Fitting an antibody to the delta subunit of RNA polymerase

A protein surface that mixes charged and greasy side chains poses an awkward problem: a binder has to cover the nonpolar parts without stripping water from charges and leaving them unpartnered. The target here, the delta subunit of DNA-directed RNA polymerase from Mycoplasmatota, offers a largely helical site of this kind, and the binder is an antibody Fv. All structures and binding outcomes below are computational estimates, and none has been measured.

Target sequence: MKTMVDVAIEYLNSHGQDNFENIFTAVKKEFQEKWQNEAKKNNLTMEEILVKKTGEFYKLLTVYAKFTHLGNNEWDLSYIEK

Starting antibody: VH: QVQLVQSGAEVKKPGSSVKVSCKASGGNFFDGAPSWVRQAPGQGLEWMGWIMPAINYKNYAQKFQGRVIITADESSNTAYMELNSLKSEDTAVYYCAKQLLDDDDDDFDDFYHPLAIWGQGTMVTVSS VL: DIVLTQTPLSLPVSLGDQASISCRSSQSSLDSDGNTYLHWYLQKPGQSPKLLIYKVSNRASGVPDRFSGSGSGTDFTLKISRVEAEDLGVYFCSQDDDSLRTTFGAGTKLELK

Predicted structure:
Amino acid sequence: MKTMVDVAIEYLNSHGQDNFENIFTAVKKEFQEKWQNEAKKNNLTMEEILVKKTGEFYKLLTVYAKFTHLGNNEWDLSYIEK
Amino acid sequence: QVQLVQSGAEVKKPGSSVKVSCKASGGNFFDGAPSWVRQAPGQGLEWMGWIMPAINYKNYAQKFQGRVIITADESSNTAYMELNSLKSEDTAVYYCAKQLLDDDDDDFDDFYHPLAIWGQGTMVTVSS
Amino acid sequence: DIVLTQTPLSLPVSLGDQASISCRSSQSSLDSDGNTYLHWYLQKPGQSPKLLIYKVSNRASGVPDRFSGSGSGTDFTLKISRVEAEDLGVYFCSQDDDSLRTTFGAGTKLELK
């Protein structure tokens, strides 16, 4: 099962260093249907659930050693070789 | 043992702007969603908004939308709150506050809840 | 918007009394993740607020066990089993919603008779 972290790794491998918004756009595209269903189930708007998912993804970027914050809202993989 | 240290008291005229700073020491300010909260003299606490500094993502209380600008400077480990078009009703102590973010679990809730560390407050007086 | 109503607004006590403060939310405090983000703070004169209780019933680090929180849904209570002089001040409840917005109650002043 593909995770938000998996999508972010795939994105950064193919696009290189990027800002959070662009990385998260790829994540949103992958999980859009799942999150729409979750929002309906919990009587939330899509905007409301996206605040939570943005925060969840941001926490994952900060705790996973695979990601490096380069400053100035730029992110990349910490490790480049396969 | 993060400390938040805020800039000093300010006296302002109506119609002007104020920018209050909040510098973190002993820890990382850029994790989570640090918030600004104000308290008019003898009144309760009023949440103004937060910023997720590392991703430049912000949320403001509707009351302050269009007048408040919350920013952060990563190089100085400092957040800022700017309030424009000041009125006498904006006389208050302004606090920055943040979550305890130094744990090693993956729980979302402890990354953003509750506001546990507070700055000392900055008195802003708007005299008519 | 969520409104938190605290009662009473002023609570005169003698030292050693039990104290009880209520916080009522205008809508359910249950978050979509199953947690209830209802917290309690104490603010002493001239000081910043200090976290006492988070997520209804959890005591923050260093908070004495004479403080306890309880409740669910829309009704929450902070209790102090034996009031000490250091407990005097203003108590605020707060709630975080699903968009991480915070609401505070108006406060309850715990003061000597």

Numbering runs sequentially along each chain rather than by an antibody scheme. Antibody residues are labelled heavy or light, and unlabelled residues belong to the target. Each variant is built on the parent, the best design so far.

At the start, the second heavy-chain loop lies along Val51, Thr54, Gly55 and Tyr58, while the acidic third loop meets the same stretch around Lys59. Three light-chain aspartates form salt bridges with Lys52.

Once heavy Y57R/D103E and light D31E/D98G are introduced, the predicted interaction weakens sharply. In the parent, both replaced light-chain aspartates pair with Lys52, heavy Tyr57 rests on Thr54, and heavy Asp103 has no stable partner. The variant cannot be placed reliably on the target, so its contacts offer no explanation, and no single change can be blamed.

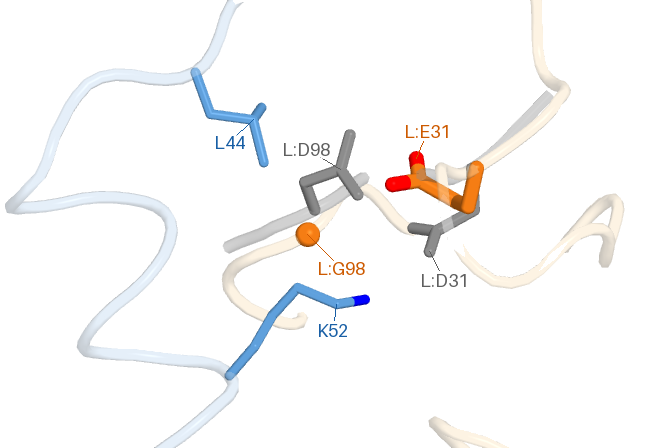
Light D31E/D98G laid onto the parent's pose near Leu44 and Lys52, with old side chains gray, new ones orange and target residues blue. These views use one predicted model apiece and draw its polar contacts as dashes; the text goes by what most predictions agree on, which may be fewer bonds.

Carrying heavy Y57W, the antibody is predicted to bind more weakly than the parent. The tyrosine lies against Thr54, and the larger tryptophan also covers Val51 and Gly55. However, the antibody shifts, losing backbone hydrogen bonds to Tyr58 and Lys59 and bringing light Asp33 near the like-charged Glu56. Accommodating the bigger ring seems to cost more than it gains.

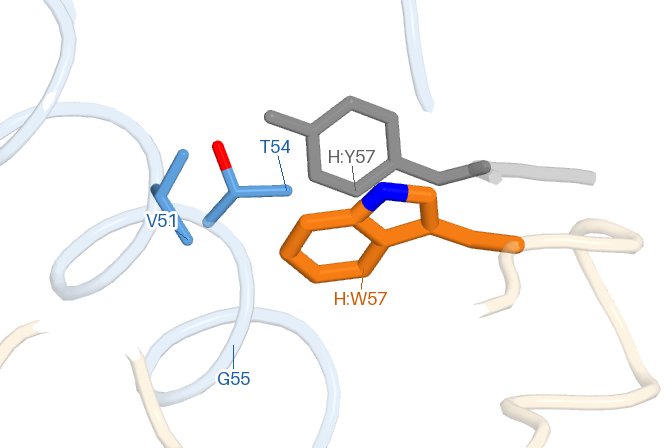
Heavy Y57W beside Val51, Thr54 and Gly55.

In the presence of heavy F111Q, modelled binding appears essentially unaffected, and the parent stays. The phenylalanine sits against Tyr58 and Lys59, whereas the glutamine hydrogen bonds to the backbone of Phe67 in a different pose. The tie therefore compares two arrangements and does not make the side chains interchangeable.

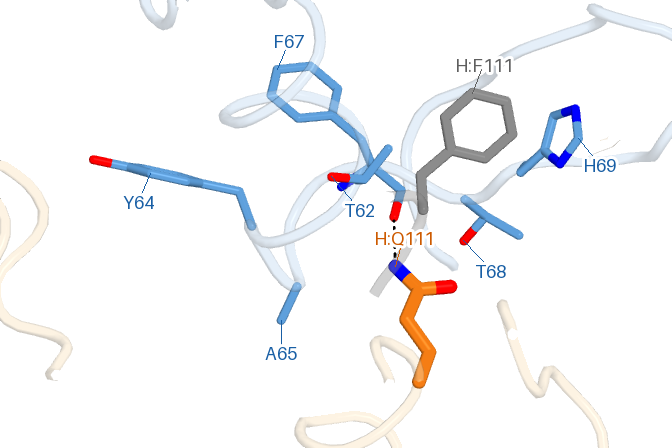
Heavy F111Q near Phe67 and its neighbors, with the parent laid onto the new pose.

Scoring of heavy F111I places it below the parent in predicted binding. The pose again differs, and the isoleucine finds no lasting contact to replace those with Tyr58 and Lys59. Being hydrophobic is apparently not enough here.

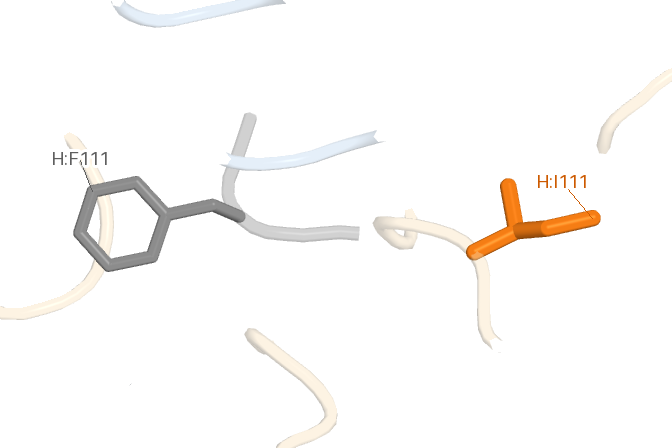
Heavy F111I, with the parent laid onto the new pose and no target residue close enough to draw.

Relative to the parent, heavy D106L/F108E/H113F with light S99G makes a better predicted binder, which becomes the new parent. Heavy Asp106 only grazes Lys59, but its leucine replacement settles against Val63, a natural nonpolar pairing. Heavy Glu108 gives up the phenylalanine's contacts with Gly55 and Glu56, heavy position 113 remains unengaged, and light position 99 stays marginal. Elsewhere, heavy Tyr112 gains a hydrogen bond to the Val51 backbone. The leucine is a plausible contributor, though the gain belongs to the whole set.

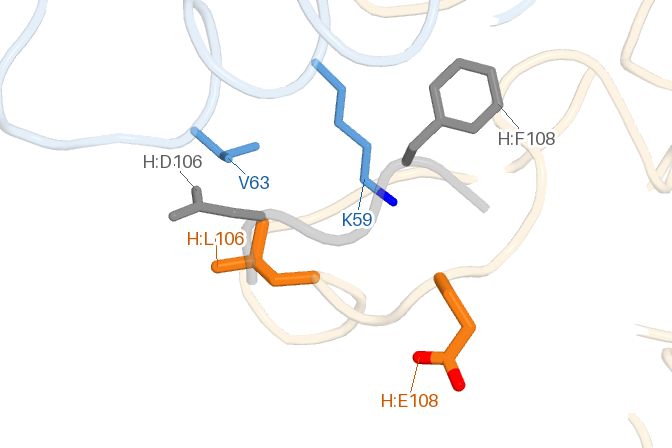
Heavy D106L/F108E with Lys59 and Val63, the parent laid onto the new pose.

Once heavy Q99E is introduced, the computed interaction strengthens, and the change is kept. The glutamine has no steady partner, while glutamate, similar in size but negative, forms a salt bridge with Lys59. The pose adjusts, bringing heavy Pro53 and the backbone of heavy Ala54 onto Tyr58 as heavy Phe111 loses packing there. Both the charge pair and the reseating probably contribute.

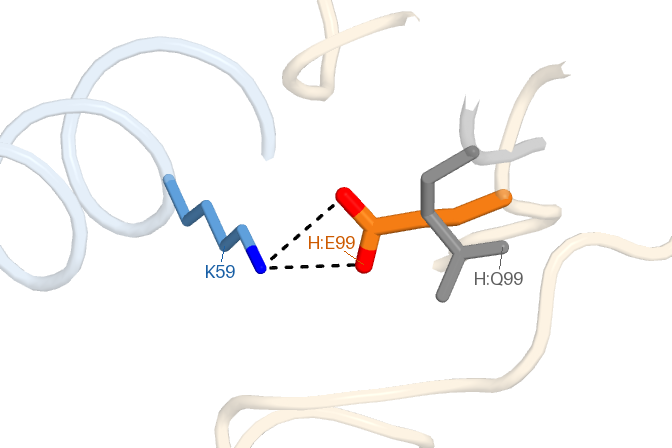
Heavy Q99E beside Lys59.

Carrying heavy D103E, the antibody forms a stronger predicted interaction than the parent, so this change also goes forward. The aspartate touches Val63. Glutamate, one carbon longer, lies against Tyr64 and hydrogen bonds to the Ala65 backbone, suggesting that reach matters. Heavy Glu108 also engages Thr3 and Met4. The first variant included this same change, a reminder that a group's result says little about each member, especially on another parent.

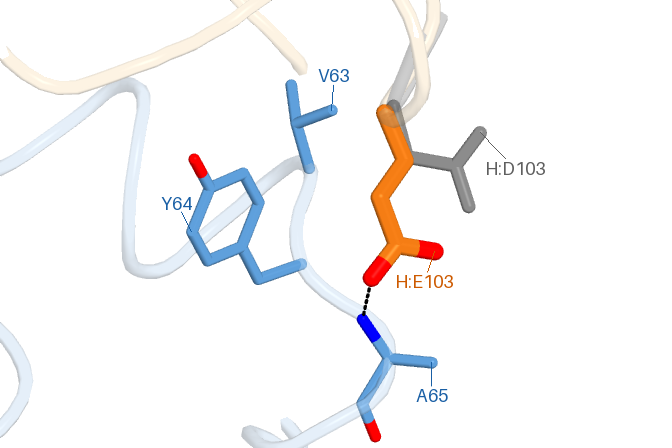
Heavy D103E with Val63, Tyr64 and Ala65.

In the presence of heavy F30L/A54S/I55T/F111Y, predicted binding appears greatly diminished. Heavy Leu30 touches His69 instead of bonding to Tyr58. Heavy Ser54 hydrogen bonds to Tyr58 but lacks the alanine's packing against Tyr58 and Trp75, while heavy Thr55 brings a hydroxyl to the Phe20 and Tyr58 patch. Heavy Tyr111 loses contact with Met4 and Lys59. Added polarity against aromatic rings may hurt, but the changes cannot be separated.

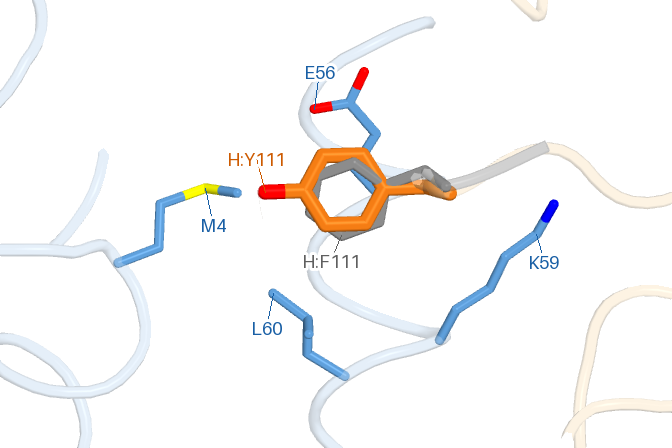
Heavy F111Y among Met4, Glu56, Lys59 and Leu60.

Scoring of heavy D31P/M52F/D102N with light D98Y puts predicted binding about level with the parent, which is retained. Heavy Pro31 adds contact with Val63, heavy Phe52 loses Thr54, and heavy Asn102 stays peripheral. Light Tyr98 trades the Lys52 salt bridge for packing against that lysine and a hydrogen bond to Asn42. Gains and losses may simply cancel.

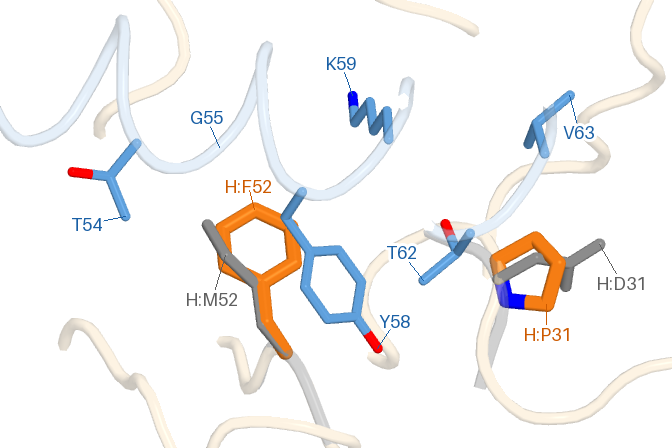
Heavy D31P/M52F along the target helix, including Gly55, Tyr58, Thr62 and Val63.

Relative to the parent, heavy D107S gives a roughly equivalent predicted binder and is not kept. Aspartate and serine both merely brush Tyr64, so this charge seems to contribute little.

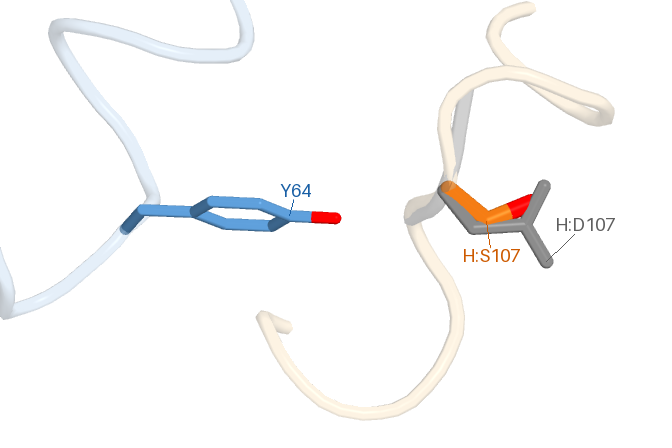
Heavy D107S near Tyr64.

Once heavy F30N is introduced, the modelled interaction persists at about the same strength, and the parent stands. This position hydrogen bonds to Tyr58 through its backbone, which asparagine does too. That probably explains why such a different side chain is tolerated, despite some contacts lost elsewhere.

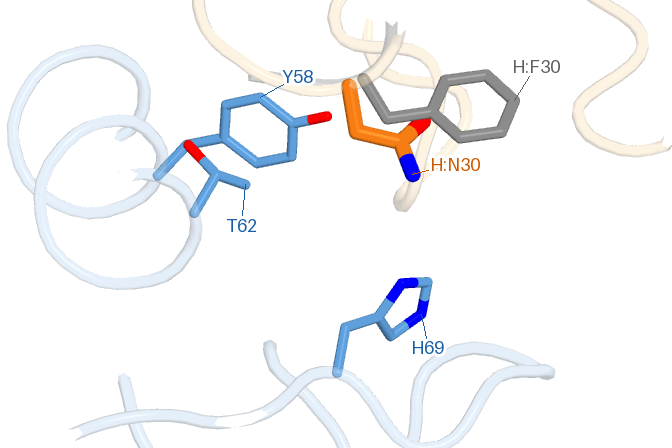
Heavy F30N with Tyr58, Thr62 and His69.

Carrying heavy G32E, the antibody is expected to bind more weakly than the parent. The glycine skims Tyr58, Lys59 and Thr62. Glutamate only grazes Tyr58 and makes no salt bridge with the lysine, while heavy Phe111 slips off Met4. The position may need glycine's small size or flexibility, though the contacts do not settle this.

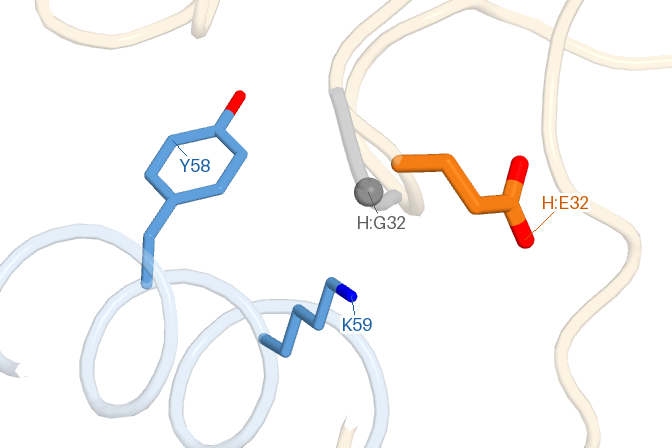
Heavy G32E near Tyr58 and Lys59.

In the presence of light S32N, computed binding appears little affected, so the serine stays. Asparagine keeps the contact with Asn42 but drops the hydrogen bond to Glu38. That bond may be worth little, as is common where water can substitute.

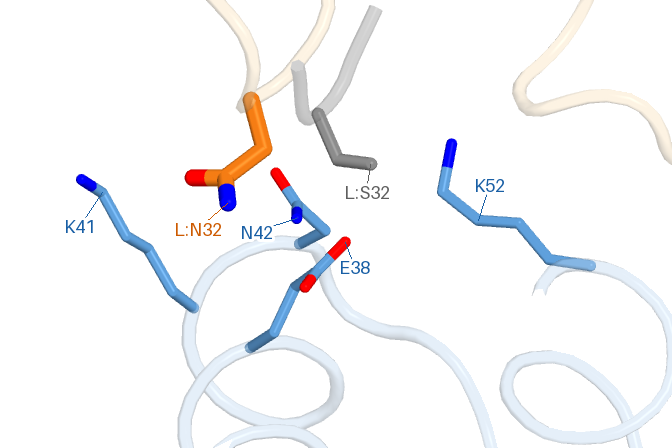
Light S32N with Glu38, Lys41, Asn42 and Lys52.

Scoring of heavy I55P/E103Y/E108Q with light S32D places predicted binding far below the parent's. Heavy Pro55 still meets Phe20 and Tyr58, but neighboring heavy Ala54 loses its backbone bond to Tyr58. Heavy Tyr103 lacks the bond to Ala65, and heavy Gln108 abandons the glutamate's hydrogen bonds to Thr3, Met4 and Val5. Light Asp32 bonds to Asn42 but puts a negative charge beside Glu38. Any of these could contribute.

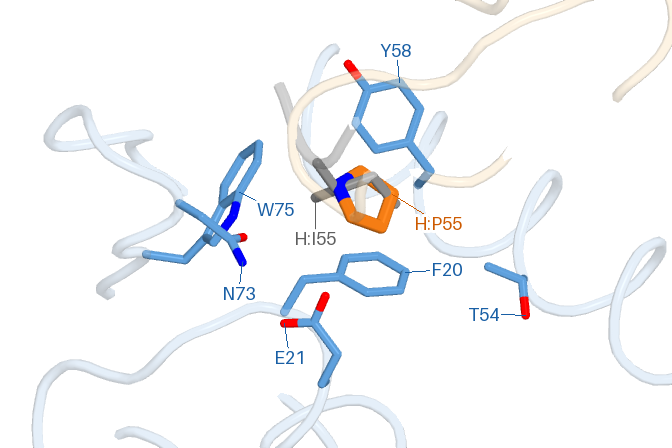
Heavy I55P with nearby residues including Phe20, Tyr58 and Trp75.

Relative to the parent, heavy Y57R alone makes a poorer predicted binder. The tyrosine now covers Val51 and Thr54, whereas arginine keeps only Thr54, and the rest of the loop loosens at Val51 and Tyr58. Since tryptophan also lost ground on an earlier parent, tyrosine's particular size and shape seem to help seat this loop.

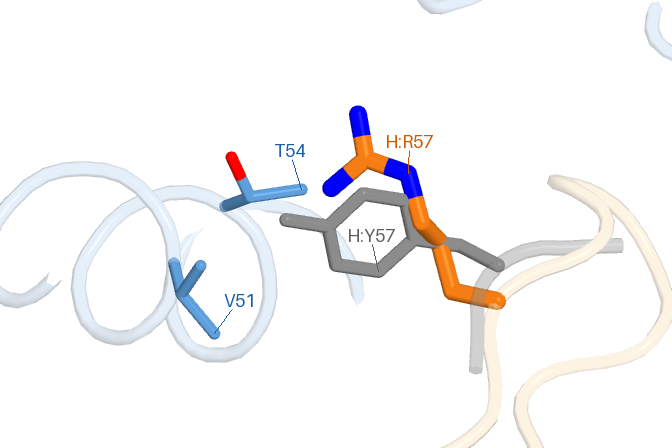
Heavy Y57R beside Val51 and Thr54.

Once heavy M52I/I55H/E103W/Y112D is introduced, the predicted interaction weakens greatly. Heavy Ile52 keeps Tyr58 but loses the methionine's reach to Thr54 and Gly55. Heavy His55 leaves the aromatic patch for Glu21 and Asn73, and heavy Trp103 touches Ala65 without bonding to it. Heavy Asp112 exchanges hydrogen bonds with Lys52 and Glu56 for a salt bridge to Lys59. The new contacts apparently cannot repay the combined losses.

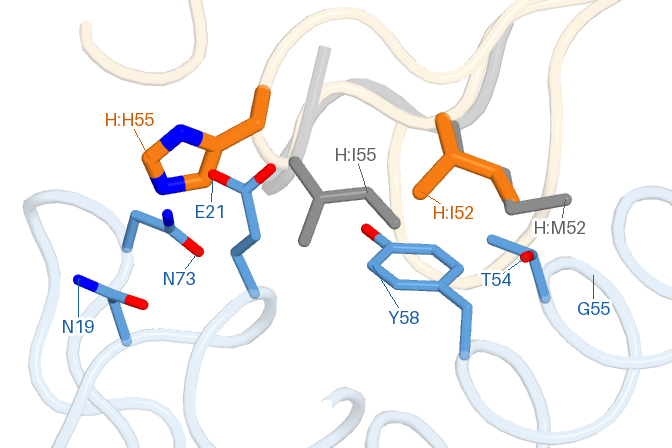
Heavy M52I/I55H near Glu21, Tyr58 and Asn73, with the parent laid onto the new pose.

Carrying heavy G32A/E108Y and light D98G/R101Q, the antibody forms a weaker modelled interaction than the parent. Heavy Tyr108 leans on Val5 and Leu60 without the glutamate's hydrogen bonds, and light Gly98 offers Lys52 a backbone hydrogen bond in place of a salt bridge. The other two positions have little contact before or after. The lost polar pairings are reasonable suspects, though neither is tested alone.

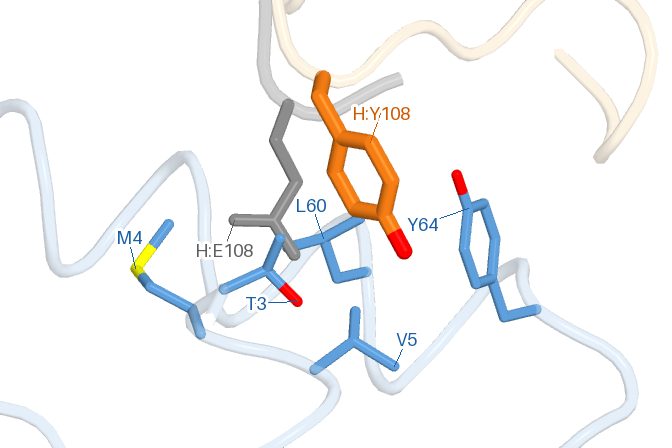
Heavy E108Y with Thr3, Met4, Val5, Leu60 and Tyr64.

In the presence of heavy D102E, predicted binding appears about the same, and the parent is kept. Either acid only just reaches Val63. Unlike at heavy position 103, the extra carbon finds no new partner.

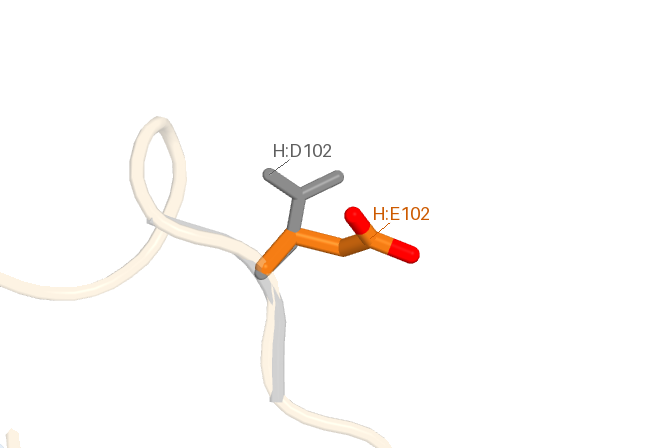
Heavy D102E, with no target residue close enough to draw.

The best design overall carries heavy Q99E/D103E/D106L/F108E/H113F and light S99G. It is predicted to bind far better than the starting antibody, with a confidently modelled interface.

Final antibody: VH: QVQLVQSGAEVKKPGSSVKVSCKASGGNFFDGAPSWVRQAPGQGLEWMGWIMPAINYKNYAQKFQGRVIITADESSNTAYMELNSLKSEDTAVYYCAKELLDEDDLDEDDFYFPLAIWGQGTMVTVSS VL: DIVLTQTPLSLPVSLGDQASISCRSSQSSLDSDGNTYLHWYLQKPGQSPKLLIYKVSNRASGVPDRFSGSGSGTDFTLKISRVEAEDLGVYFCSQDDDGLRTTFGAGTKLELK

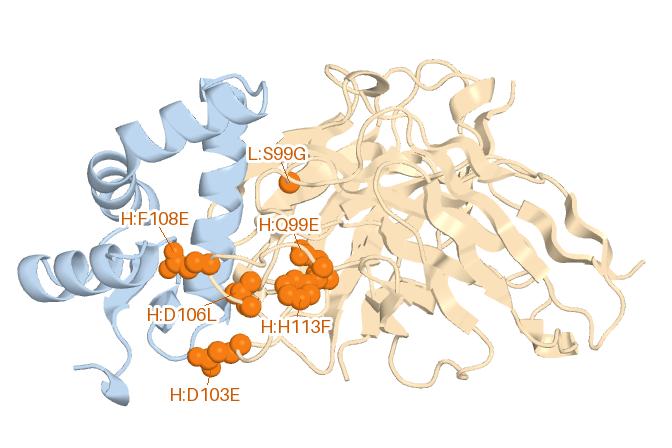
The final complex, with the target pale blue, the antibody pale orange and side chains that differ from the start as orange spheres.

For this target, the predictions favor well-fitted nonpolar packing together with acids that reach specific partners. The clearest evidence is for glutamate at heavy 99, pairing with Lys59, and at heavy 103, reaching the Ala65 backbone. Heavy Leu106 against Val63 and Tyr64, and heavy Glu108 bonding to the start of the target chain, also look valuable, although both were changed only in groups.

Along the central helix, the models favor keeping heavy Tyr57 over Val51 and Thr54, and nonpolar side chains at heavy 52, 54 and 55 around Tyr58. Heavy Phe111 and heavy Tyr112 supply aromatic packing near Glu56, while light Asp31 and light Asp98 pair with Lys52, though one combination tolerates tyrosine at light 98. Heavy 30, 102 and 107 and light 32 accept the single changes tried. The predictions argue against glutamate in place of heavy Gly32 and against tryptophan or arginine at heavy 57. More tentatively, they disfavor polar side chains on the Phe20, Tyr58 and Trp75 patch, an acid beside Glu38, and trading the glutamates' hydrogen bonds for aromatic bulk.